Target, large ribosomal subunit protein eL33 from the TACK group: MSITVLKGSTGIIINYRRAKHDQKTNEILIKFPGINSEKTAAKLIGKKIIWESPKGKRIKGKIVATHGKKGTLRARMEKGIPGEAIGGQVILY

Starting nanobody, numbered sequentially along the chain: QVQLQESGGGLVQSGGSLRLSCAASRNLLDIFEVGWYRQAPGNQRELVASITGFGNTKYVDSVKGRFTISRDIAENTVYLQMNSLNPEDTAVYYCKGLELGDEYDVDYWGKGTQVTVSS

This is the structural model for those sequences.
């Protein structure tokens, strides 16, 4: 089976993209299980993701770049996500 | 092109139980949200329960504590367990799938299965 990240796959929101003094809440770092290299992660650039709050609010976003060499990805969300979403999940769609 | 097929409907006495099944023609992971809706004669179709790819569920107040929505990815099927049924639950039950897309989202509907609860 080729390495393919399928629709419905979940990723984990690691953190906001920026450091402590300049943080844009719509830019996040995410990681998908099994994606452990920059080369493999690059195949996900352009793919769409969605986050859903516990009350059902939905925020769509897009994977825009790799981040580092170990498979972490940068995504840009259509709206800022709350801090409580860190450690939570996105779904590839 | 997703086909959804409901099954498990029928006639049941008040206080009884039924389990509805909604089988999808494609991998259920391609469908972000599946919902059960119902329509009694003369009424609009209403949401009963839904489940998303995150596992988040919603229920209309009249069925909370009595109905449970679940899904089985390996069987490609979404279930609605209906307990403590009463005549007001009588309706045609429809399965709806929501597929998210790049430019627009797509809804798919099953053809429905009749549930009749006798007093």
């Amino acid at each position: 089976m080729s390495i393919t990240v399928l629709k419905g796959s979940t990723g984990i929101i690691i953190n906001y993209r920026r450091a402590k003094h300049d943080q844009k809440t719509n830019e996040i770092l995410i990681k998908f299980p099994g994606i452990n290299s920059e080369k493999t992660a690059a195949k996900l650039i352009g793919k769409k993701i969605i986050w859903e709050s516990p009350k059902g609010k939905r925020i769509k976003g897009k994977i825009v770049a790799t981040h580092g060499k170990k498979g972490t990805l940068r995504a840009r969300m259509e709206k800022g996500i709350p801090g409580e979403a860190i450690g939570g999940q996105v779904i590839l769609y | 092109q997703v086909q959804l097929q409901e099954s498990g409907g029928g006639l049941v006495q008040s206080g009884g139980s039924l389990r509805l099944s909604c089988a999808a023609s494609r991998n259920l992971l391609d469908i972000f949200e599946v919902g059960w809706y119902r329509q009694a004669p003369g009424n609009q179709r209403e949401l009963v329960a839904s489940i998303t790819g995150f596992g988040n569920t919603k229920y209309v107040d009249s069925v909370k504590g009595r109905f449970t929505i679940s899904r089985d990815i390996a069987e490609n099927t979404v279930y609605l367990q209906m307990n403590s049924l009463n005549p007001e639950d009588t309706a045609v039950y429809y399965c709806k799938g929501l597929e998210l897309g790049d430019e627009y989202d797509v809804d798919y509907w099953g053809k429905g299965t009749q549930v009749t609860v006798s007093s």

All structures and outcomes here were predicted by modelling, and none was measured in an experiment.

## Mutant 1: L100D

Leu100, in the binder's CDR3, packed against target Ile50 and Tyr93. With aspartate there, the mutant ranked far lower than the starting design, which remained the parent sequence. No reliable complex emerged, probably because a short, charged side chain suits this hydrophobic patch poorly.

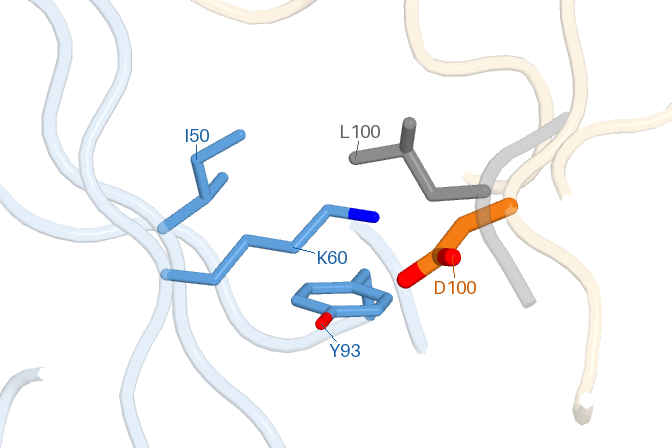
L100D overlaid on the parent's pose near target Ile50, Lys60 and Tyr93, with the old side chain gray, the new one orange and target residues blue. Only one of the repeated predictions is pictured each time, with dashes for its possible hydrogen bonds; some don't hold up in repeat predictions, and the text doesn't count them.

## Mutant 2: L98I

CDR3 Leu98 only grazed target Arg58. Predicted binding was weaker with isoleucine, which made no consistent target contact. Branching nearer the backbone may have disturbed the base of the loop.

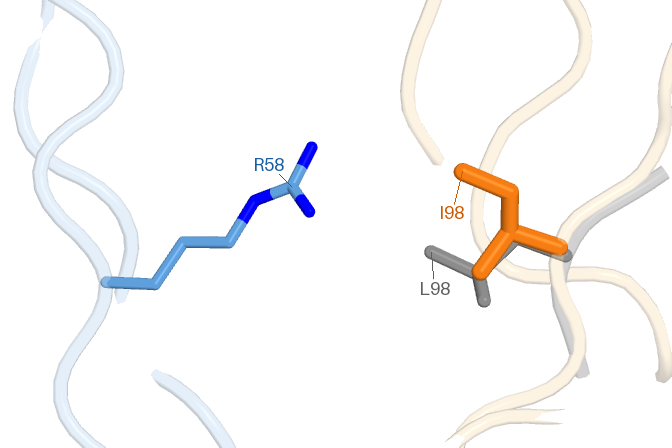
L98I beside target Arg58.

## Mutant 3: L100R

Arginine replaced the CDR3 leucine lying against target Ile50 and Tyr93. The mutation was predicted to be highly damaging, and the binder could not be placed with confidence. The failure of both charges suggested a need for a nonpolar side chain.

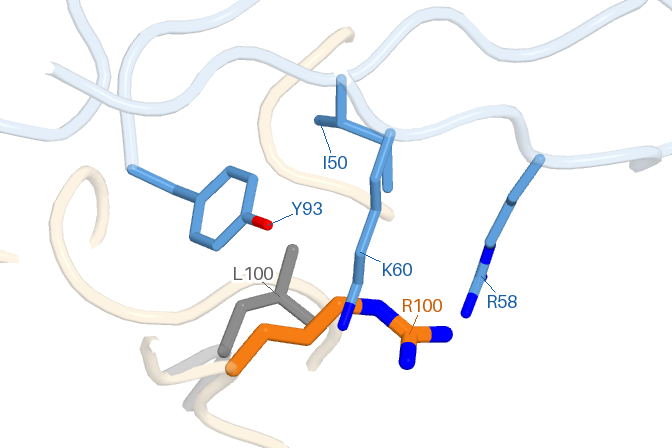
L100R overlaid on the parent's pose near target Ile50, Arg58, Lys60 and Tyr93.

## Mutant 4: G101I

Gly101 of CDR3 brushed target Lys60 and Tyr93. Isoleucine sharply reduced predicted binding and left the pose uncertain. The contacts offered no explanation, though a β-branched residue might restrict the loop's backbone.

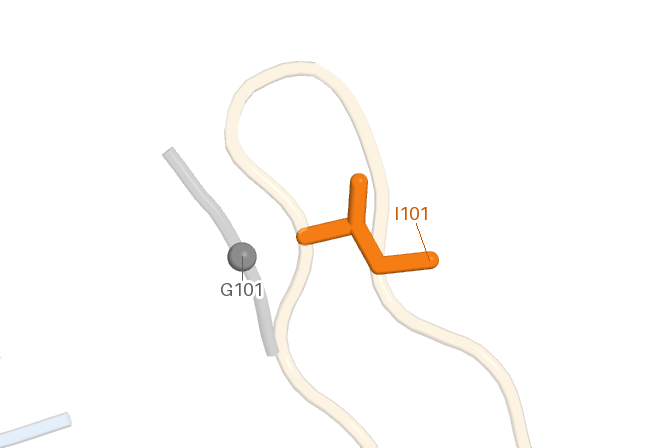
G101I, with no target residue near enough to be drawn.

## Mutant 5: L29Q

Leu29, in CDR1, made marginal contact with target Lys7 and Gly8. The glutamine mutant ranked higher and became the parent sequence. Gln29 still touched both only lightly and also reached target Ser9. An amide may suit this polar edge better than leucine, although no new bond accounted for the gain.

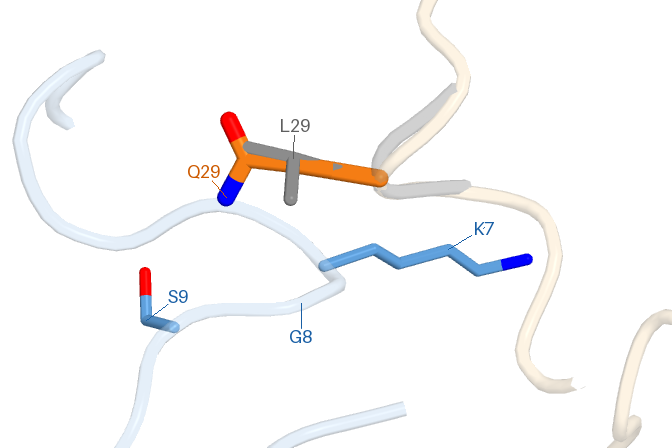
L29Q near target Lys7, Gly8 and Ser9.

## Mutant 6: T52S

CDR2 Thr52 hydrogen-bonded to Glu52 on a target strand. Serine improved predicted binding, so T52S joined L29Q in the parent sequence.

Ser52 kept the bond. Binder Asn56 gained a hydrogen bond to the backbone of target Ser53, and the backbone of binder Asp102 gained one to target Lys48, while binder Asp30 stopped packing on target Lys7. Removing the methyl group may have let CDR2 settle closer.

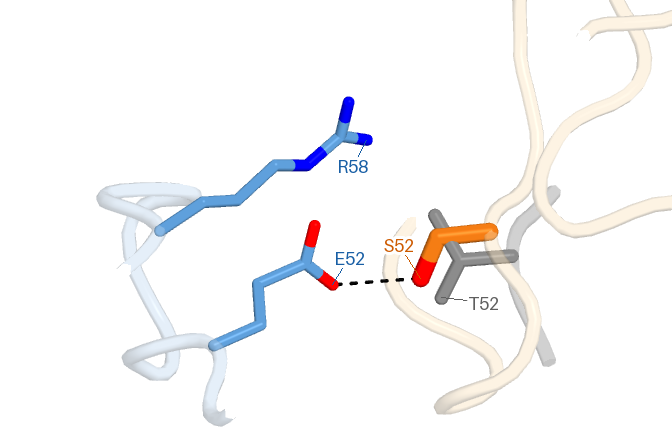
T52S near target Glu52 and Arg58.

## Mutant 7: L100F

Binder Leu100 packed on target Ile50 and Tyr93, and its backbone now hydrogen-bonded to target Lys7. The phenylalanine mutant was predicted to bind worse. The ring kept the packing and added target Lys60, but the backbone bond disappeared. Phenylalanine was less harmful than either charge had been, yet its bulk probably shifted the loop.

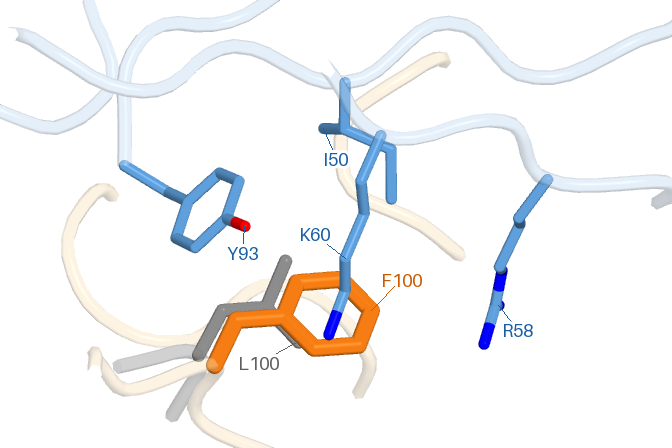
L100F among target Ile50, Arg58, Lys60 and Tyr93.

## Mutant 8: E33W

Glu33 of CDR1 formed a salt bridge with target Arg58. Predicted binding was much weaker with tryptophan, which scarcely reached the arginine. Binder Asn56 also lost its bond to target Ser53. New contacts, binder Asp30 with target Lys7 and binder Lys58 with the backbone of target Lys55, apparently could not replace the charge pair.

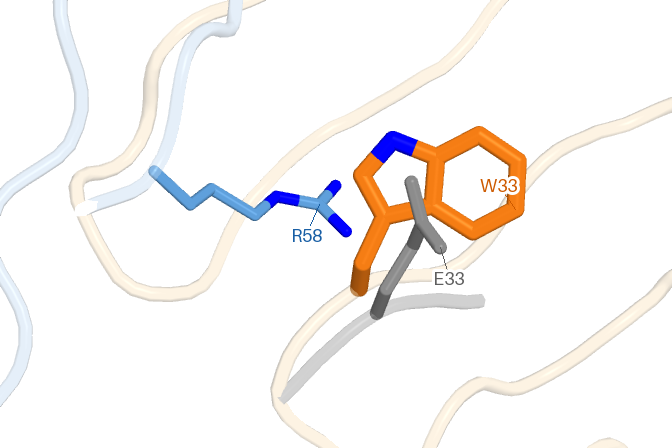
E33W beside target Arg58.

## Mutant 9: N56K

CDR2 Asn56 hydrogen-bonded to target Glu52 and the backbone of target Ser53. The lysine mutant ranked far lower.

Lys56 bonded to the backbone of target Pro54 instead, and binder Ser52 also let go of target Glu52. Binder Asp102 traded its backbone bond to target Lys48 for a salt bridge. Despite a charge complementary to the glutamate, lysine seemed too long to sustain the network around it.

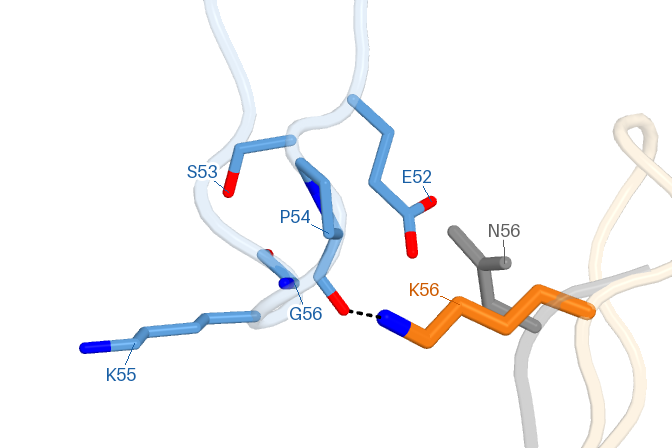
N56K alongside target residues Glu52 to Gly56.

## Mutant 10: E33Y

Tyrosine took the place of the CDR1 glutamate paired with target Arg58. This was predicted to be severely damaging. Tyr33 made only glancing contact with the arginine, and binder Asn56 again lost target Ser53, alongside contact changes at binder Asp30 and Asp102. Neither aromatic ring packed well on Arg58, which pointed to the value of the negative charge.

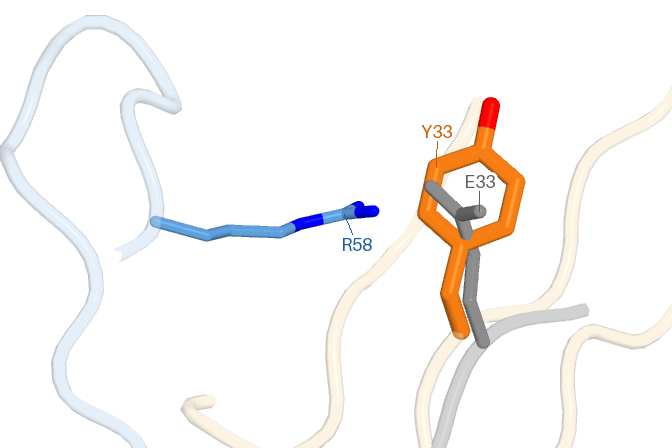
E33Y beside target Arg58.

## Mutant 11: S52Y

Binder Ser52 hydrogen-bonded to target Glu52. Tyrosine greatly reduced predicted binding, and no dependable pose was found. Serine, threonine and tyrosine all carry a hydroxyl, so their order of preference, smallest first, suggested limited room.

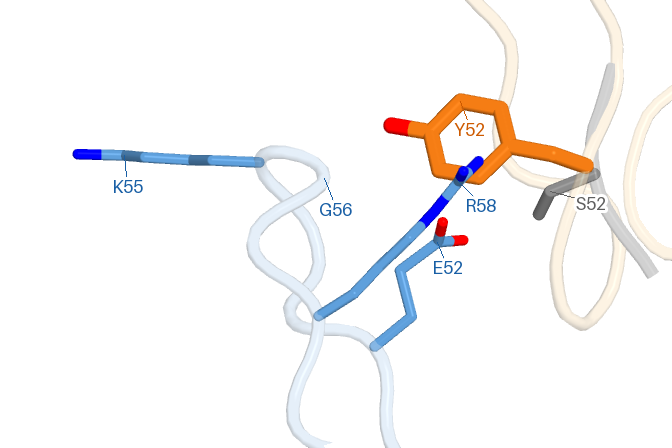
S52Y overlaid on the parent's pose near target Glu52, Lys55, Gly56 and Arg58.

## Mutant 12: F54W

CDR2 Phe54 lay across two target strands, contacting Ile50, Trp51 and Glu52 on one and Gln89, Val90 and Ile91 on the other. The tryptophan mutant was predicted to bind far worse. Its placement was uncertain, perhaps because the indole exceeded a space that phenylalanine already filled.

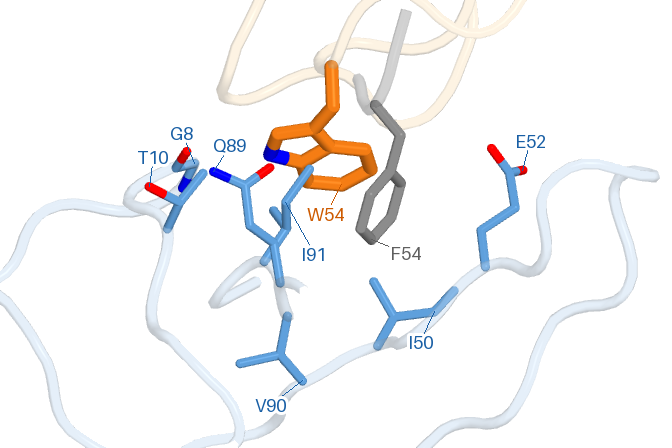
F54W overlaid on the parent's pose near target Gly8, Thr10, Ile50, Glu52, Gln89, Val90 and Ile91.

## Mutant 13: G53A

Gly53 of CDR2 lightly touched target Ile91. Alanine was predicted to be advantageous and was carried forward with L29Q and T52S. Its own contact remained faint, but binder Asn56 began packing on target Pro54. The benefit may have been indirect, with alanine steadying the loop that presents Phe54 and Asn56.

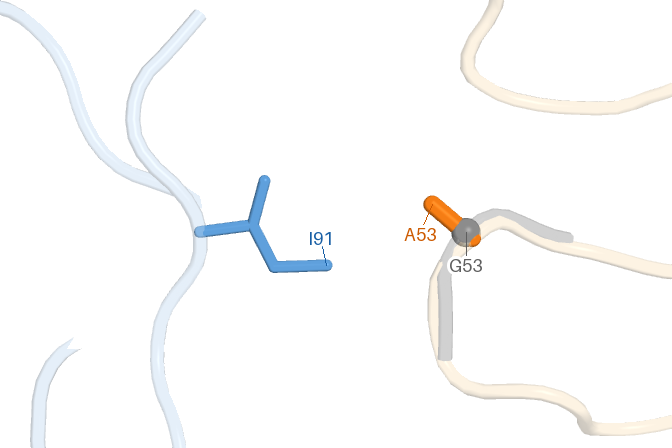
G53A beside target Ile91.

## Mutant 14: D105Q

CDR3 Asp105 made a salt bridge with target Lys60. With glutamine, predicted binding was far weaker. Gln105 had no lasting target contact, and binder Gln29 lost the packing on target Gly8 that it had by then acquired. Polarity without charge appeared insufficient to hold the lysine.

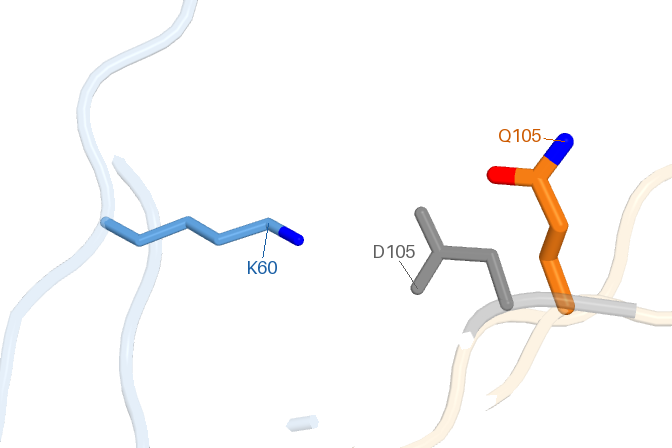
D105Q beside target Lys60.

## Mutant 15: L98I

This mutation was repeated in the updated parent sequence, where binder Leu98 still just reached target Arg58. It again ranked lower. Ile98 did not engage the target, and the backbone bond from binder Asp102 to target Lys48 was lost, consistent with leucine supporting the shape of CDR3.

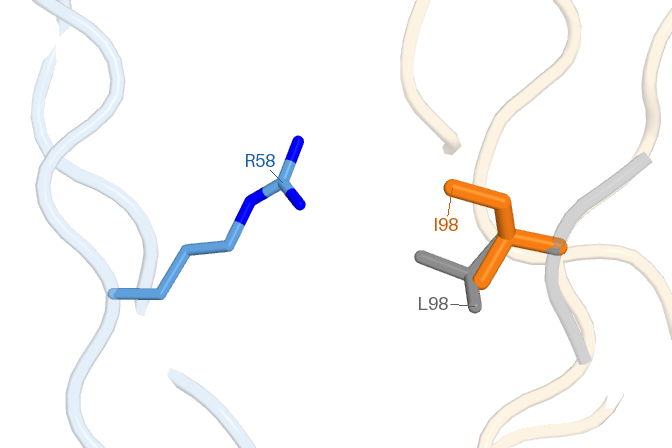
L98I near target Arg58.

## Mutant 16: F54V

Valine replaced the CDR2 phenylalanine that spanned the target's Ile50 and Ile91 strands. Predicted binding was greatly reduced.

Val54 retained only target Glu52 and Ile91. Binder Phe32 and Ala53 picked up packing on those two residues, respectively, but binder Gln29, Asn56 and Asp102 each lost a contact. Valine probably underfilled a site that tryptophan overfilled.

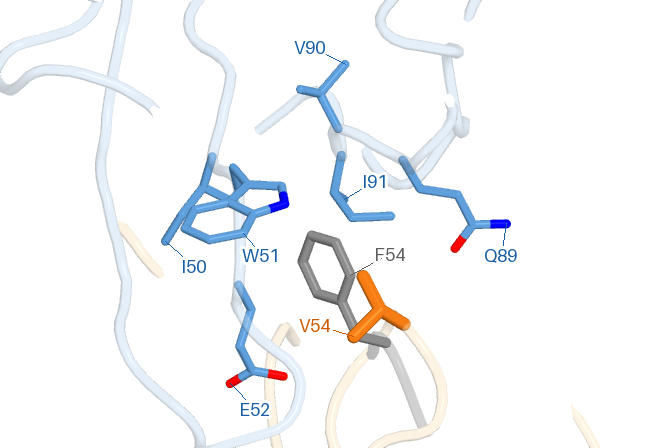
F54V near target Ile50, Trp51, Glu52, Gln89, Val90 and Ile91.

## Mutant 17: G101R

Binder Gly101 now skimmed only target Tyr93. Arginine left predicted binding essentially unchanged, and the parent sequence was kept. Arg101 touched the tyrosine just as lightly, while binder Asp102 lost its backbone bond to target Lys48. Size alone was therefore unlikely to explain the G101I result; β-branching might, although the two mutants had different parents.

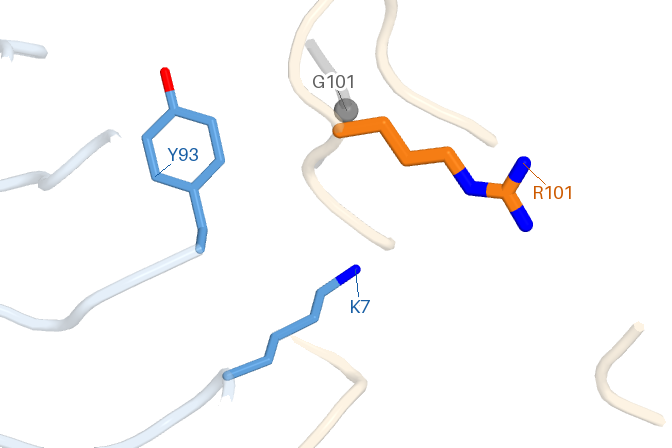
G101R near target Lys7 and Tyr93.

## Mutant 18: N56Q

Binder Asn56 hydrogen-bonded to target Glu52 and the Ser53 backbone, and packed on target Pro54. The glutamine mutant was predicted to bind worse. It kept all of these and added packing on Glu52, while binder Gln29 lost its packing on target Gly8. The local contacts did not explain the decline, though the extra length may have nudged the binder.

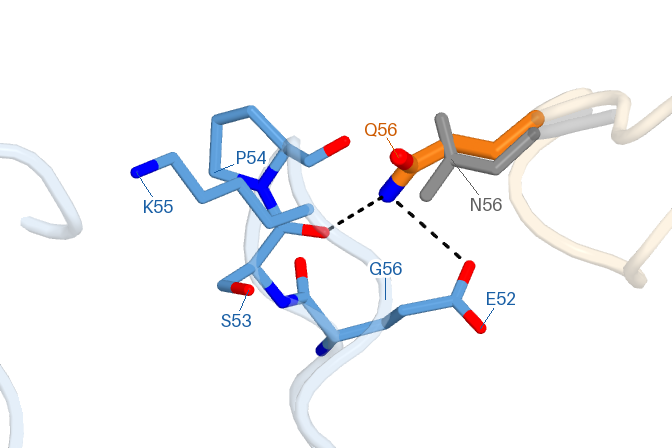
N56Q alongside target residues Glu52 to Gly56.

## Mutant 19: Q29Y

In this parent sequence, binder Gln29 hydrogen-bonded to the backbone of target Lys7 and packed on target Gly8. The tyrosine mutant ranked lower. Tyr29 merely brushed both residues, suggesting that a flexible amide fits against this stretch of backbone better than a rigid ring.

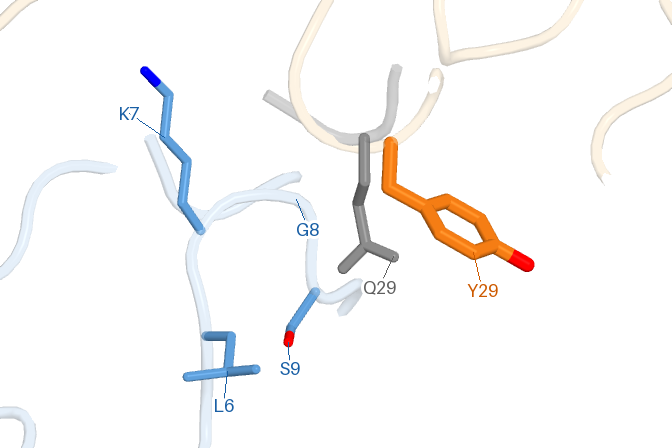
Q29Y near target Leu6, Lys7, Gly8 and Ser9.

## Final design and target preferences

The best design, L29Q+T52S+G53A, ranked far higher than the starting nanobody and had a confidently predicted interface.

Final sequence: QVQLQESGGGLVQSGGSLRLSCAASRNLQDIFEVGWYRQAPGNQRELVASISAFGNTKYVDSVKGRFTISRDIAENTVYLQMNSLNPEDTAVYYCKGLELGDEYDVDYWGKGTQVTVSS

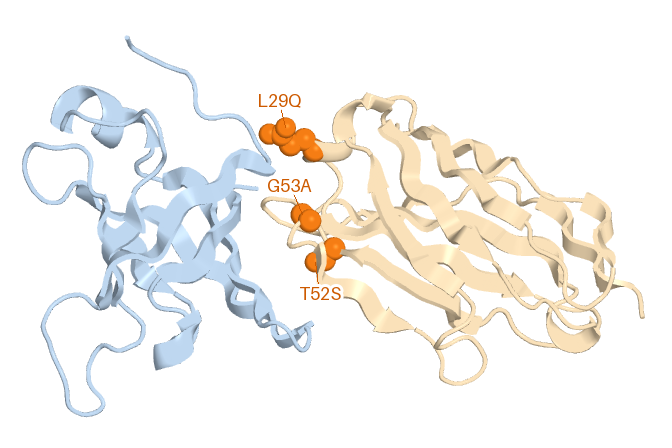
The final complex, with the target pale blue, the binder pale orange and side chains differing from the start as orange spheres.

The predictions favored closely fitted hydrophobic side chains on the target's strands. Binder position 54 did best with phenylalanine between target Ile50 and Ile91, and position 100 with leucine against target Ile50 and Tyr93. Binder Phe32 also packed on target Ile50 and Arg58, but was never varied.

Around this core, the models favored acidic partners for the target's basic residues, particularly binder Glu33 for Arg58 and binder Asp105 for Lys60. Binder Glu99 and Asp102 formed further salt bridges with target Lys7 and Lys48, though their importance was not probed.

Near target Glu52, small hydrogen-bonding residues were preferred, with serine at binder position 52 and asparagine at 56. Alanine at 53, leucine at 98 and glutamine at 29, facing the target backbone, completed the favored set.

The predictions argued against charge or an aromatic ring at binder position 100, a larger or smaller residue at 54, bulk at 52, longer side chains at 56, tyrosine at 29, isoleucine at 98 or 101, and removal of the negative charge at 33 or 105.